Researcher: A tyrosine on one of the target's helices lies amid the binder's hydrophobic side chains and also hydrogen-bonds to its glutamate. The target is RNA polymerase subunit sigma-24 from Clostridiaceae, possibly one domain of it, and the design is a 64-residue minibinder.

Target: MALTDQELIEKILKGEGELFEELIRRYKNGVYSLCLRMLGNTEDAKDMAQETFIKCYHALGKYSREYKFSTWLFKIATNLCIDEHRKRKAKLMPLDEQLYMPYDTVSAETMYFHQTNRQEIERAIGELSQEYRILILLYHKEGLSYQQICDMLQLPMSKVKNRLHRARHMLKDRLKEIKEEESIWTAKELQI

Starting binder: MAFDELSPEGKARELEAVRQIAQSYLNDKDDEDLLEVESEYPGAYDELYFEIVLAPESSWDEDR

Modelled complex:
């Protein structure tokens, strides 16, 4: 079986730095997709995805295994895209407007995007049957381990893993459908 | 040989190696998965959305 992200990171931190290529291979499409949607331009997105992996490798010793690597990597990529977006807006604004934009509020467009996506996720979760929905909520939202979920729900580990895996697939499919619906709605609102 | 133990010159070499590897994967003109990503409609992302939709399915097997 392939090594988990955690197992790879443990080896990399012990000096097997060449194994970081496997993390790049696993995450390049997701990181690029995020950067492309945040920056709107393929060359800028490729540059930012590269910078995400460089910053990730540089900071890997600060990674805490109490978080999933994907979550930590997502934060790195998002922060870099926000910083890049902020720099672009600063170059396009008069100097006095730059002085009046608080650092924390410059990401209003990013907050709007995150809030919209959160509503889509809540909608998709709400459409799951209860046996799948509870597992998604306990694991992804409440942060329980698989063993804690097994104990709480009185389920075997195999059932927790299999049902959670299936629930993730159902969510993935549903979230893609919702994104397609939003594209149609946005075009109609803009009358494009 | 851990990255944090390297000299400044050693760290620079390692970071440059990471840059070159990432560049190789991201600039592959024949990568069909990257071409598909480029054709997708832009949208905002949540942490959970990233984990479910964008991250590799192999990441789903990790326990907290």

Modeller: That is target Tyr32. All structures and binding effects here are computed, so treat them as plausible estimates rather than measurements.

Researcher: The first step is Val37Ile/Ala44Gly. Binder Val37, in helix 2, rests against target Tyr32 and Ser33, while Ala44, in the following loop, grazes target Phe113 and Asn117. With only these differences, would predicted binding remain the same?

Modeller: No, it would fall sharply, so the starting design remains the baseline. No reliable bound arrangement emerges, and this pair alone cannot tell us which substitution is responsible.

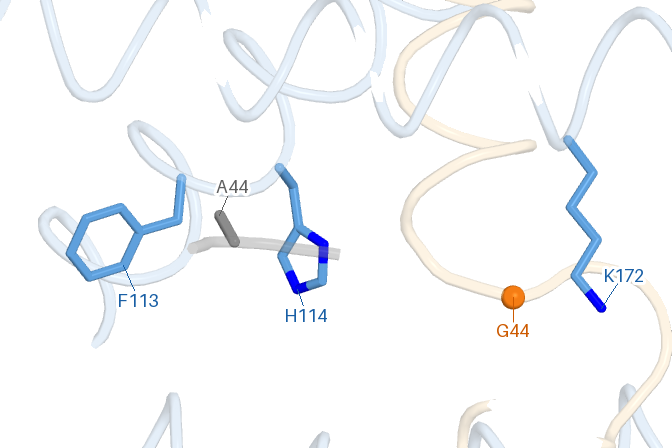
Ala44Gly is overlaid on the earlier pose, with the old residue gray, the new one orange, and target Phe113, His114 and Lys172 blue. Throughout, dashed lines are the polar contacts of just the one model drawn; a bond that most other predictions lack is treated as absent in the text.

Researcher: What verdict would you give Ala44Gly alone, replacing that lightly touching alanine?

Modeller: Unfavourable; predicted binding goes down, and the baseline stays. The binder's placement is again uncertain. Glycine may loosen the loop in this particular sequence.

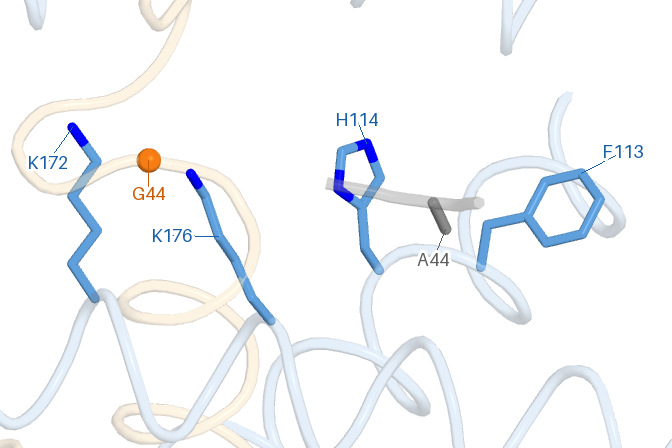
Ala44Gly is overlaid on the earlier pose beside target Phe113, His114, Lys172 and Lys176.

Researcher: Binder Glu47, in helix 3, hydrogen-bonds to target Thr71 and touches Phe74. The binder's terminal Arg64 bonds to the backbone of target Tyr139 and touches Gly143. Would Glu47Phe/Arg64Tyr strengthen the modelled grip?

Modeller: No, it is predicted to weaken it, and the pair is dropped. There is no dependable pose. Exchanging charged side chains for aromatic rings may cost polar contacts at either position.

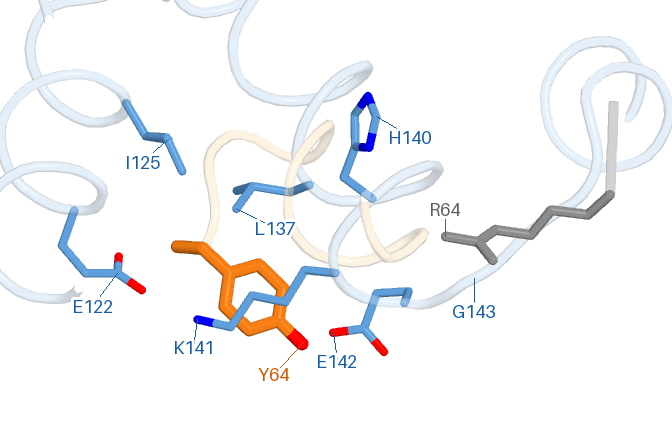
Arg64Tyr is overlaid on the earlier pose near target His140, Lys141, Glu142 and Gly143.

Researcher: Binder Leu26, in helix 1, sits among target Tyr32, Ala49 and Gln50. Is Leu26Trp an improvement over the baseline?

Modeller: No, it is a large predicted setback and is discarded. The variant has no trustworthy placement, probably because the bulky indole cannot fit where leucine does.

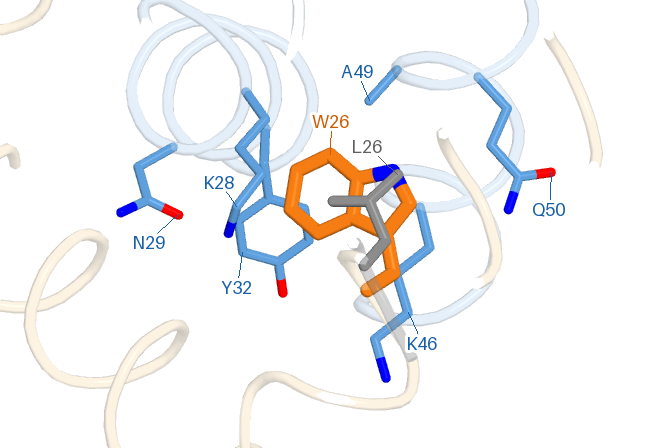
Leu26Trp is shown with target Tyr32, Lys46, Ala49 and Gln50.

Researcher: Binder Ala44 only brushes the target, whereas Ile52, in helix 3, lies against target Arg168, Leu171 and Lys172. Does Ala44Ser/Ile52Val make a weaker predicted binder?

Modeller: Yes, weaker in the prediction, so neither is kept. The pose shifts: the serine skims target Lys141, and the valine adds target His140 to isoleucine's partners. Binder Leu26 leaves target Tyr32, and binder Asp31 switches its salt bridge from target Lys28 to Lys46. That displacement may explain the loss.

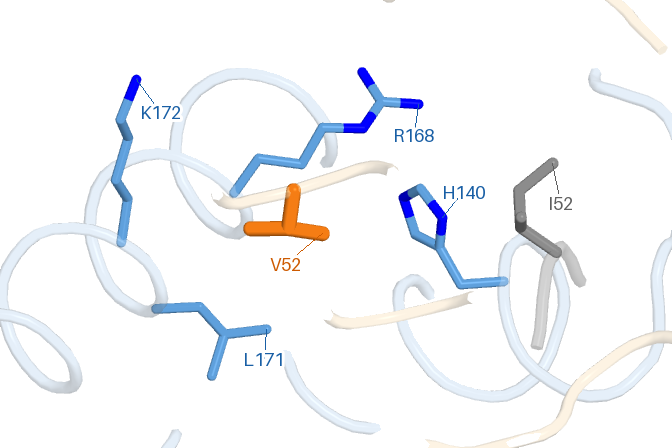
Ile52Val is shown with target His140, Arg168, Leu171 and Lys172, the old binder overlaid on the new pose.

Researcher: Binder Leu15, in helix 1, contacts target Ile54 and His58. Is it true that Leu15Phe would leave predicted binding unaffected?

Modeller: No, it would drop, so leucine stays. No clear pose emerges, but a rigid ring may suit this patch less well than leucine's branched chain.

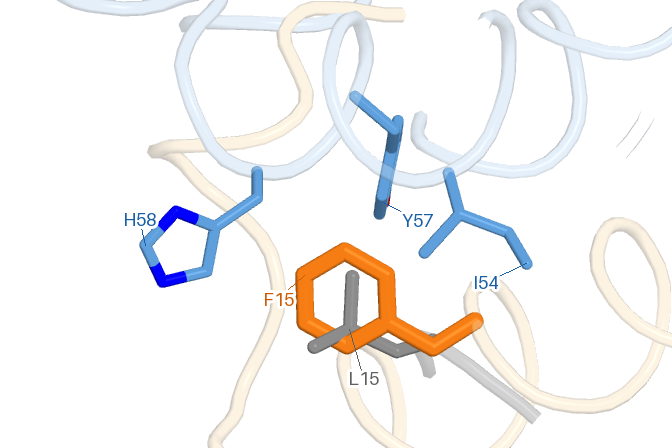
Leu15Phe is overlaid on the earlier pose beside target Ile54, Tyr57 and His58.

Researcher: One helical turn along, binder Arg19 also leans on target Ile54. If Arg19Val were the only difference, would modelled binding hold steady?

Modeller: No, it would decrease greatly, and arginine is retained. The binder cannot be placed with confidence. Valine is short, uncharged and less comfortable in a helix, any of which could matter.

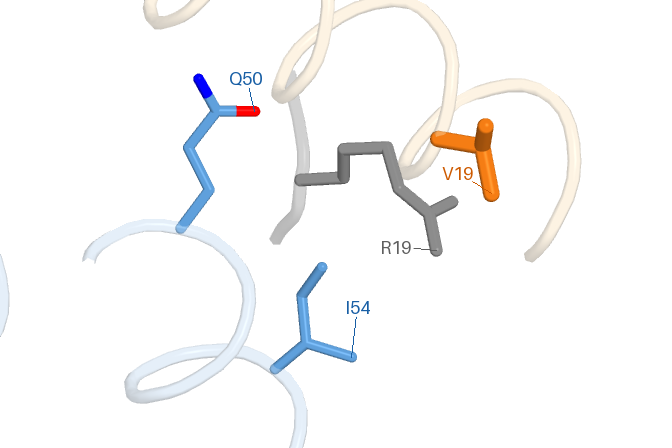
Arg19Val is overlaid on the earlier pose beside target Gln50 and Ile54.

Researcher: Binder Tyr25, in helix 1, hydrogen-bonds to target Glu21 and contacts Ile24, Arg25 and Lys28. Binder Leu48, in helix 3, meets target Ile121 and His140. What is your verdict on Tyr25Leu/Leu48Ile?

Modeller: Favourable; predicted binding goes up, and this becomes the baseline. Binder Leu25 gives up target Glu21 but keeps the other partners, while binder Ile48 meets target His140 and Lys141. The tyrosine's hydrogen bond appears dispensable, and aliphatic packing may suffice there, though either substitution could supply the gain.

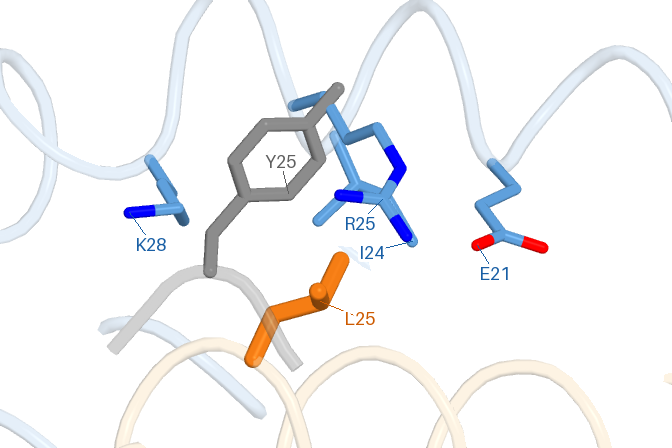
Tyr25Leu is shown with target Glu21, Ile24, Arg25 and Lys28, the old binder overlaid on the new pose.

Researcher: Binder Pro42, in helix 2, has no consistent target partner. Would Pro42Lys strengthen the modelled grip?

Modeller: Yes, predicted binding strengthens, and lysine is carried forward. It makes a backbone hydrogen bond with target Arg118, which also gains a salt bridge to binder Asp46. Removing proline's constraint may let the backbone settle, so the new charge need not be the cause.

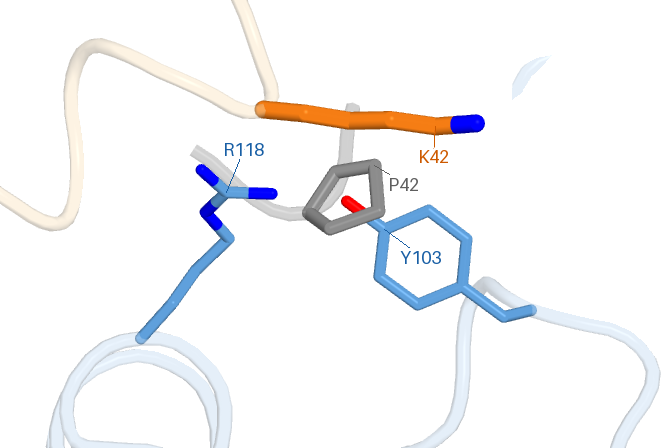
Pro42Lys is shown with target Tyr103 and Arg118, the old binder overlaid on the new pose.

Researcher: In this baseline, binder Glu47 has no lasting contact with the target. Is Glu47Arg an improvement?

Modeller: No, it is predicted to be on par and is not adopted. Arginine only grazes target Lys141, and binder Lys42 loses its bond to target Arg118. Tolerating a charge reversal suggests that this position is now peripheral.

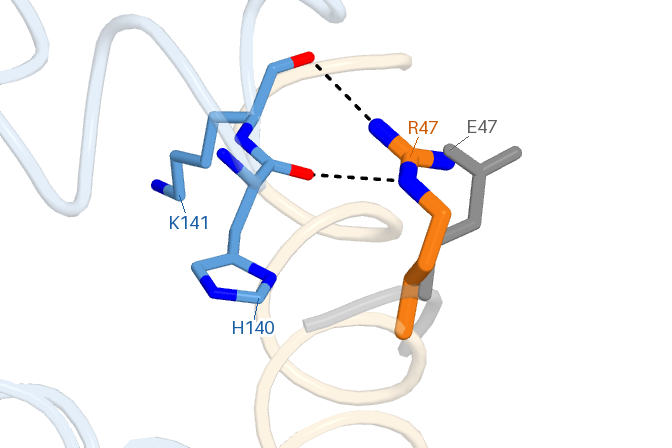
Glu47Arg is shown with target His140 and Lys141.

Researcher: Binder Asp31, in the loop after helix 1, forms a salt bridge with target Lys28. I wonder whether Asp31Asn makes a weaker predicted binder.

Modeller: Yes, far weaker in the model, so aspartate stays. Asparagine scarcely reaches that lysine, and binder Asp46 also loses its bridge to target Arg118. Because asparagine is nearly the same size as aspartate, the missing negative charge is the likely cause.

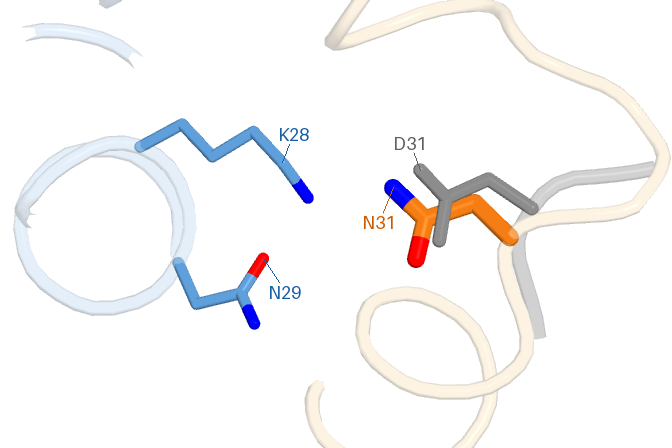
Asp31Asn is shown with target Lys28 and Asn29.

Researcher: Binder Leu25 rests on target Ile24, Arg25 and Lys28, and binder Leu34, in helix 2, on target Tyr32. Is it true that Leu25Pro/Leu34Met would leave predicted binding unaffected?

Modeller: No, it would drop steeply, and both are discarded. No credible pose remains. Proline probably disrupts helix 1, since it cannot donate a backbone hydrogen bond, but methionine's share is unknown.

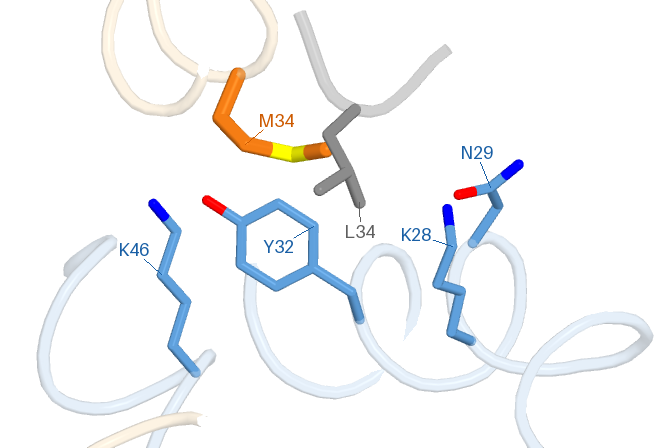
Leu34Met is overlaid on the earlier pose beside target Lys28, Asn29, Tyr32 and Lys46.

Researcher: Binder Ala17, in helix 1, has no regular partner, and binder Ala44 now touches target Lys141. If Ala17Arg/Ala44Gly were the only difference, would predicted binding remain the same?

Modeller: No, it would increase, giving a new baseline. Arginine hydrogen-bonds to target Tyr57 and the backbone of Gly17, while the new glycine makes no stable contact. Binder Glu38 gains a salt bridge to target Lys46. Arginine's reach is a plausible explanation, but glycine's earlier setback came in a different sequence, so credit cannot be assigned.

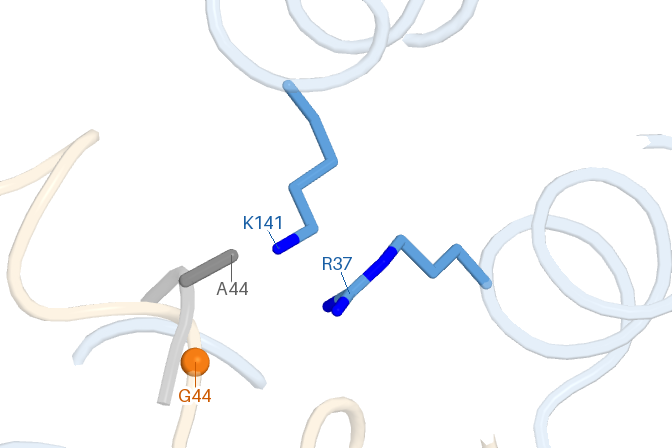
Ala44Gly is shown with target Arg37 and Lys141.

Researcher: Binder Asp46, in helix 3, now lacks a steady partner, and Glu62, in the tail, makes a backbone hydrogen bond with target Tyr139. What verdict would you give Asp46His/Glu62Arg?

Modeller: Neutral; predicted binding is flat, and the baseline stands. Histidine finds no lasting contact, and arginine keeps the backbone bond, which presumably depends little on the side chain.

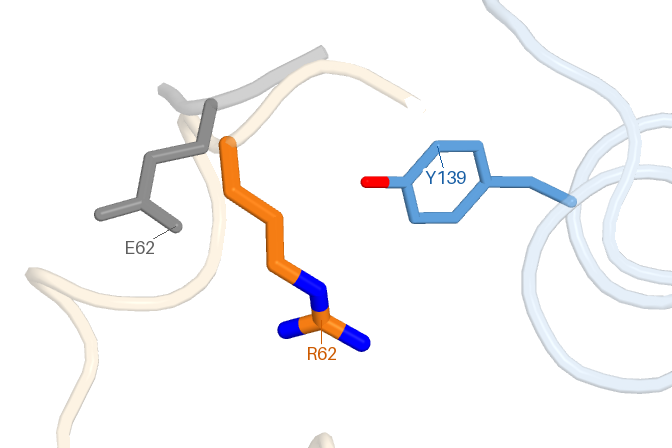
Glu62Arg is shown with target Tyr139.

Researcher: Binder Leu26 still sits among target Tyr32, Ala49 and Gln50, and binder Glu40, in helix 2, forms a salt bridge with target Lys141. Would Leu26Ala/Glu40Gln tighten the modelled grip?

Modeller: No, it is predicted to weaken it greatly, so neither is kept. Alanine loses leucine's partners and instead touches target Lys46, with a backbone hydrogen bond. Glutamine loses the bridge and just brushes target Arg37. Lost packing and lost charge pairing could both contribute.

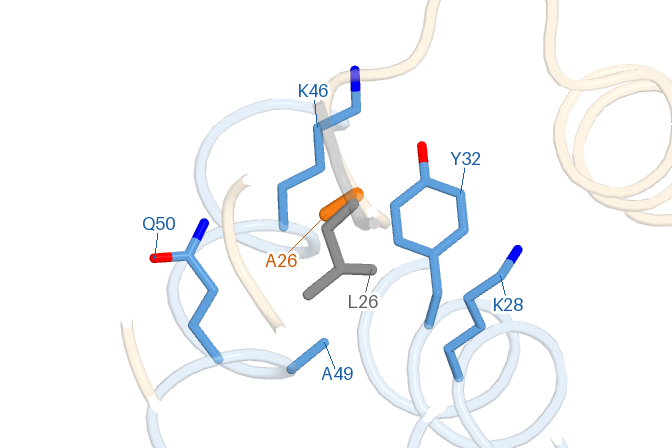
Leu26Ala is shown with target Tyr32, Lys46, Ala49 and Gln50.

Researcher: Binder Asp31 still pairs with target Lys28, while binder Glu47 skims target His140. Is Asp31Asn/Glu47Arg an improvement?

Modeller: No, predicted binding goes backward, and the baseline holds. Arginine hydrogen-bonds to the backbones of target His140 and Lys141, but the salt bridges to target Lys28 and Lys46 disappear. The new bonds apparently cannot make up for removing the aspartate's charge.

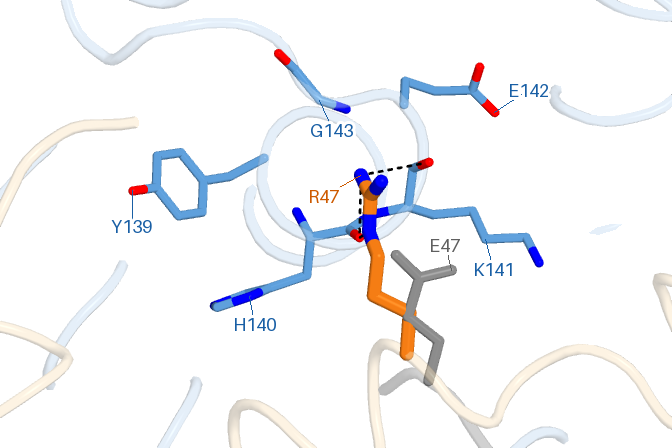
Glu47Arg is shown with target Tyr139, His140, Lys141 and Glu142.

Researcher: Binder Gln23, in helix 1, touches target Gln50, and binder Val37 lies against target Asn29, Tyr32 and Ser33. Does Gln23Arg/Val37Ile make a weaker predicted binder?

Modeller: It is predicted to be stronger, in fact, and both join the baseline. Each keeps the same partners, so the local contacts do not explain the gain. Subtle repositioning may: binder Arg19 gains a salt bridge to target Glu51, binder Asp33 a hydrogen bond to target Asn29, and binder Tyr41 a backbone bond to target Lys141. Val37Ile also belonged to a losing pair, so its effect may depend on context.

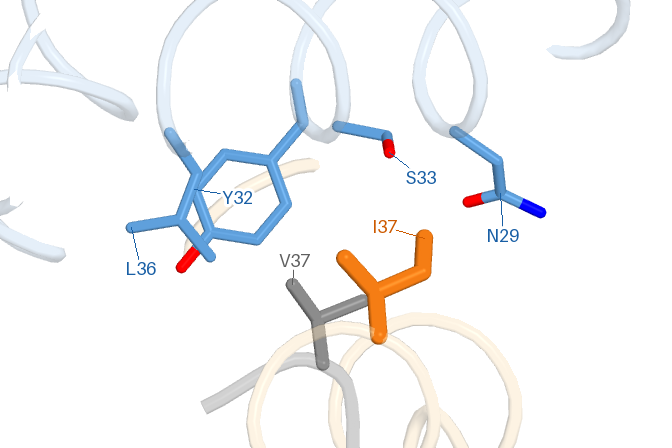
Val37Ile is shown with target Asn29, Tyr32, Ser33 and Leu36.

Researcher: Binder Leu15 contacts target Ile54 and His58, while binder Arg19 touches target Ile54 and pairs with Glu51. Is it true that Leu15Met/Arg19Val would leave predicted binding unaffected?

Modeller: No, it would fall a long way, and the pair is rejected. Methionine keeps leucine's partners and adds target Tyr57; valine keeps target Ile54 but loses the salt bridge. Valine is the likelier culprit, given its earlier result alone. That result preceded the bridge, so reach or helix stability may matter too.

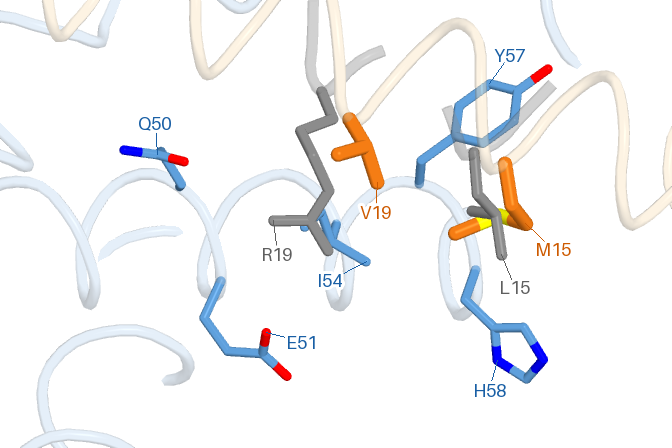
Leu15Met/Arg19Val is shown with target Glu51, Ile54, Tyr57 and His58.

Researcher: Which design comes out best overall?

Modeller: The one carrying Ala17Arg/Gln23Arg/Tyr25Leu/Val37Ile/Pro42Lys/Ala44Gly/Leu48Ile. It is predicted to bind far better than the start, with a confidently modelled interface.

Final binder: MAFDELSPEGKARELERVRQIARSLLNDKDDEDLLEIESEYKGGYDEIYFEIVLAPESSWDEDR

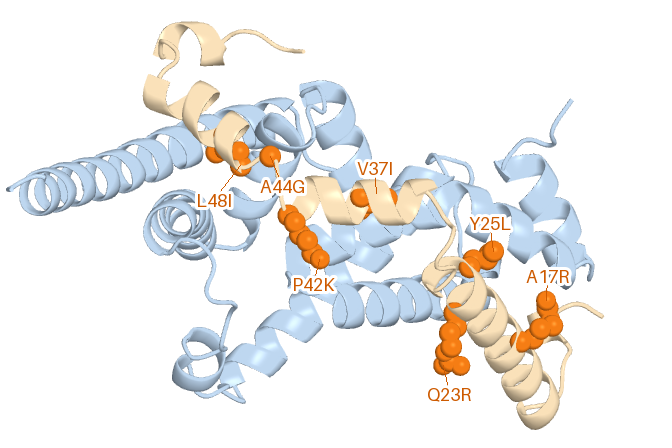
The final complex shows the target in pale blue and the binder in pale orange, with side chains that differ from the start as orange spheres.

Researcher: What does this target want from a binder?

Modeller: The predictions favour a well-fitted aliphatic face on helix 1. Binder Leu15 and Val18 cover the patch around target Ile54, binder Ile21 and Leu25 cover target Ile24, and binder Leu26 joins Leu34 and Ile37 of helix 2 around target Tyr32.

They also favour complementary charges along that face, most clearly binder Asp31 against target Lys28, alongside binder Arg19 against target Glu51 and binder Glu38 against target Lys46. Farther along, binder Tyr45, Ile48, Ile52 and Trp60 supply hydrophobic contact across target Ile121, His140, Arg168 and Lys172, though their individual contributions are untested. Binder positions 46, 47 and 62 seem tolerant in the later baselines.

The predictions argue against aromatic bulk at binder positions 15 and 26, valine at 19 and neutralising Asp31, and they prefer lysine to proline at 42. Proline at 25 and alanine at 26 also look risky, although that evidence comes only from paired substitutions.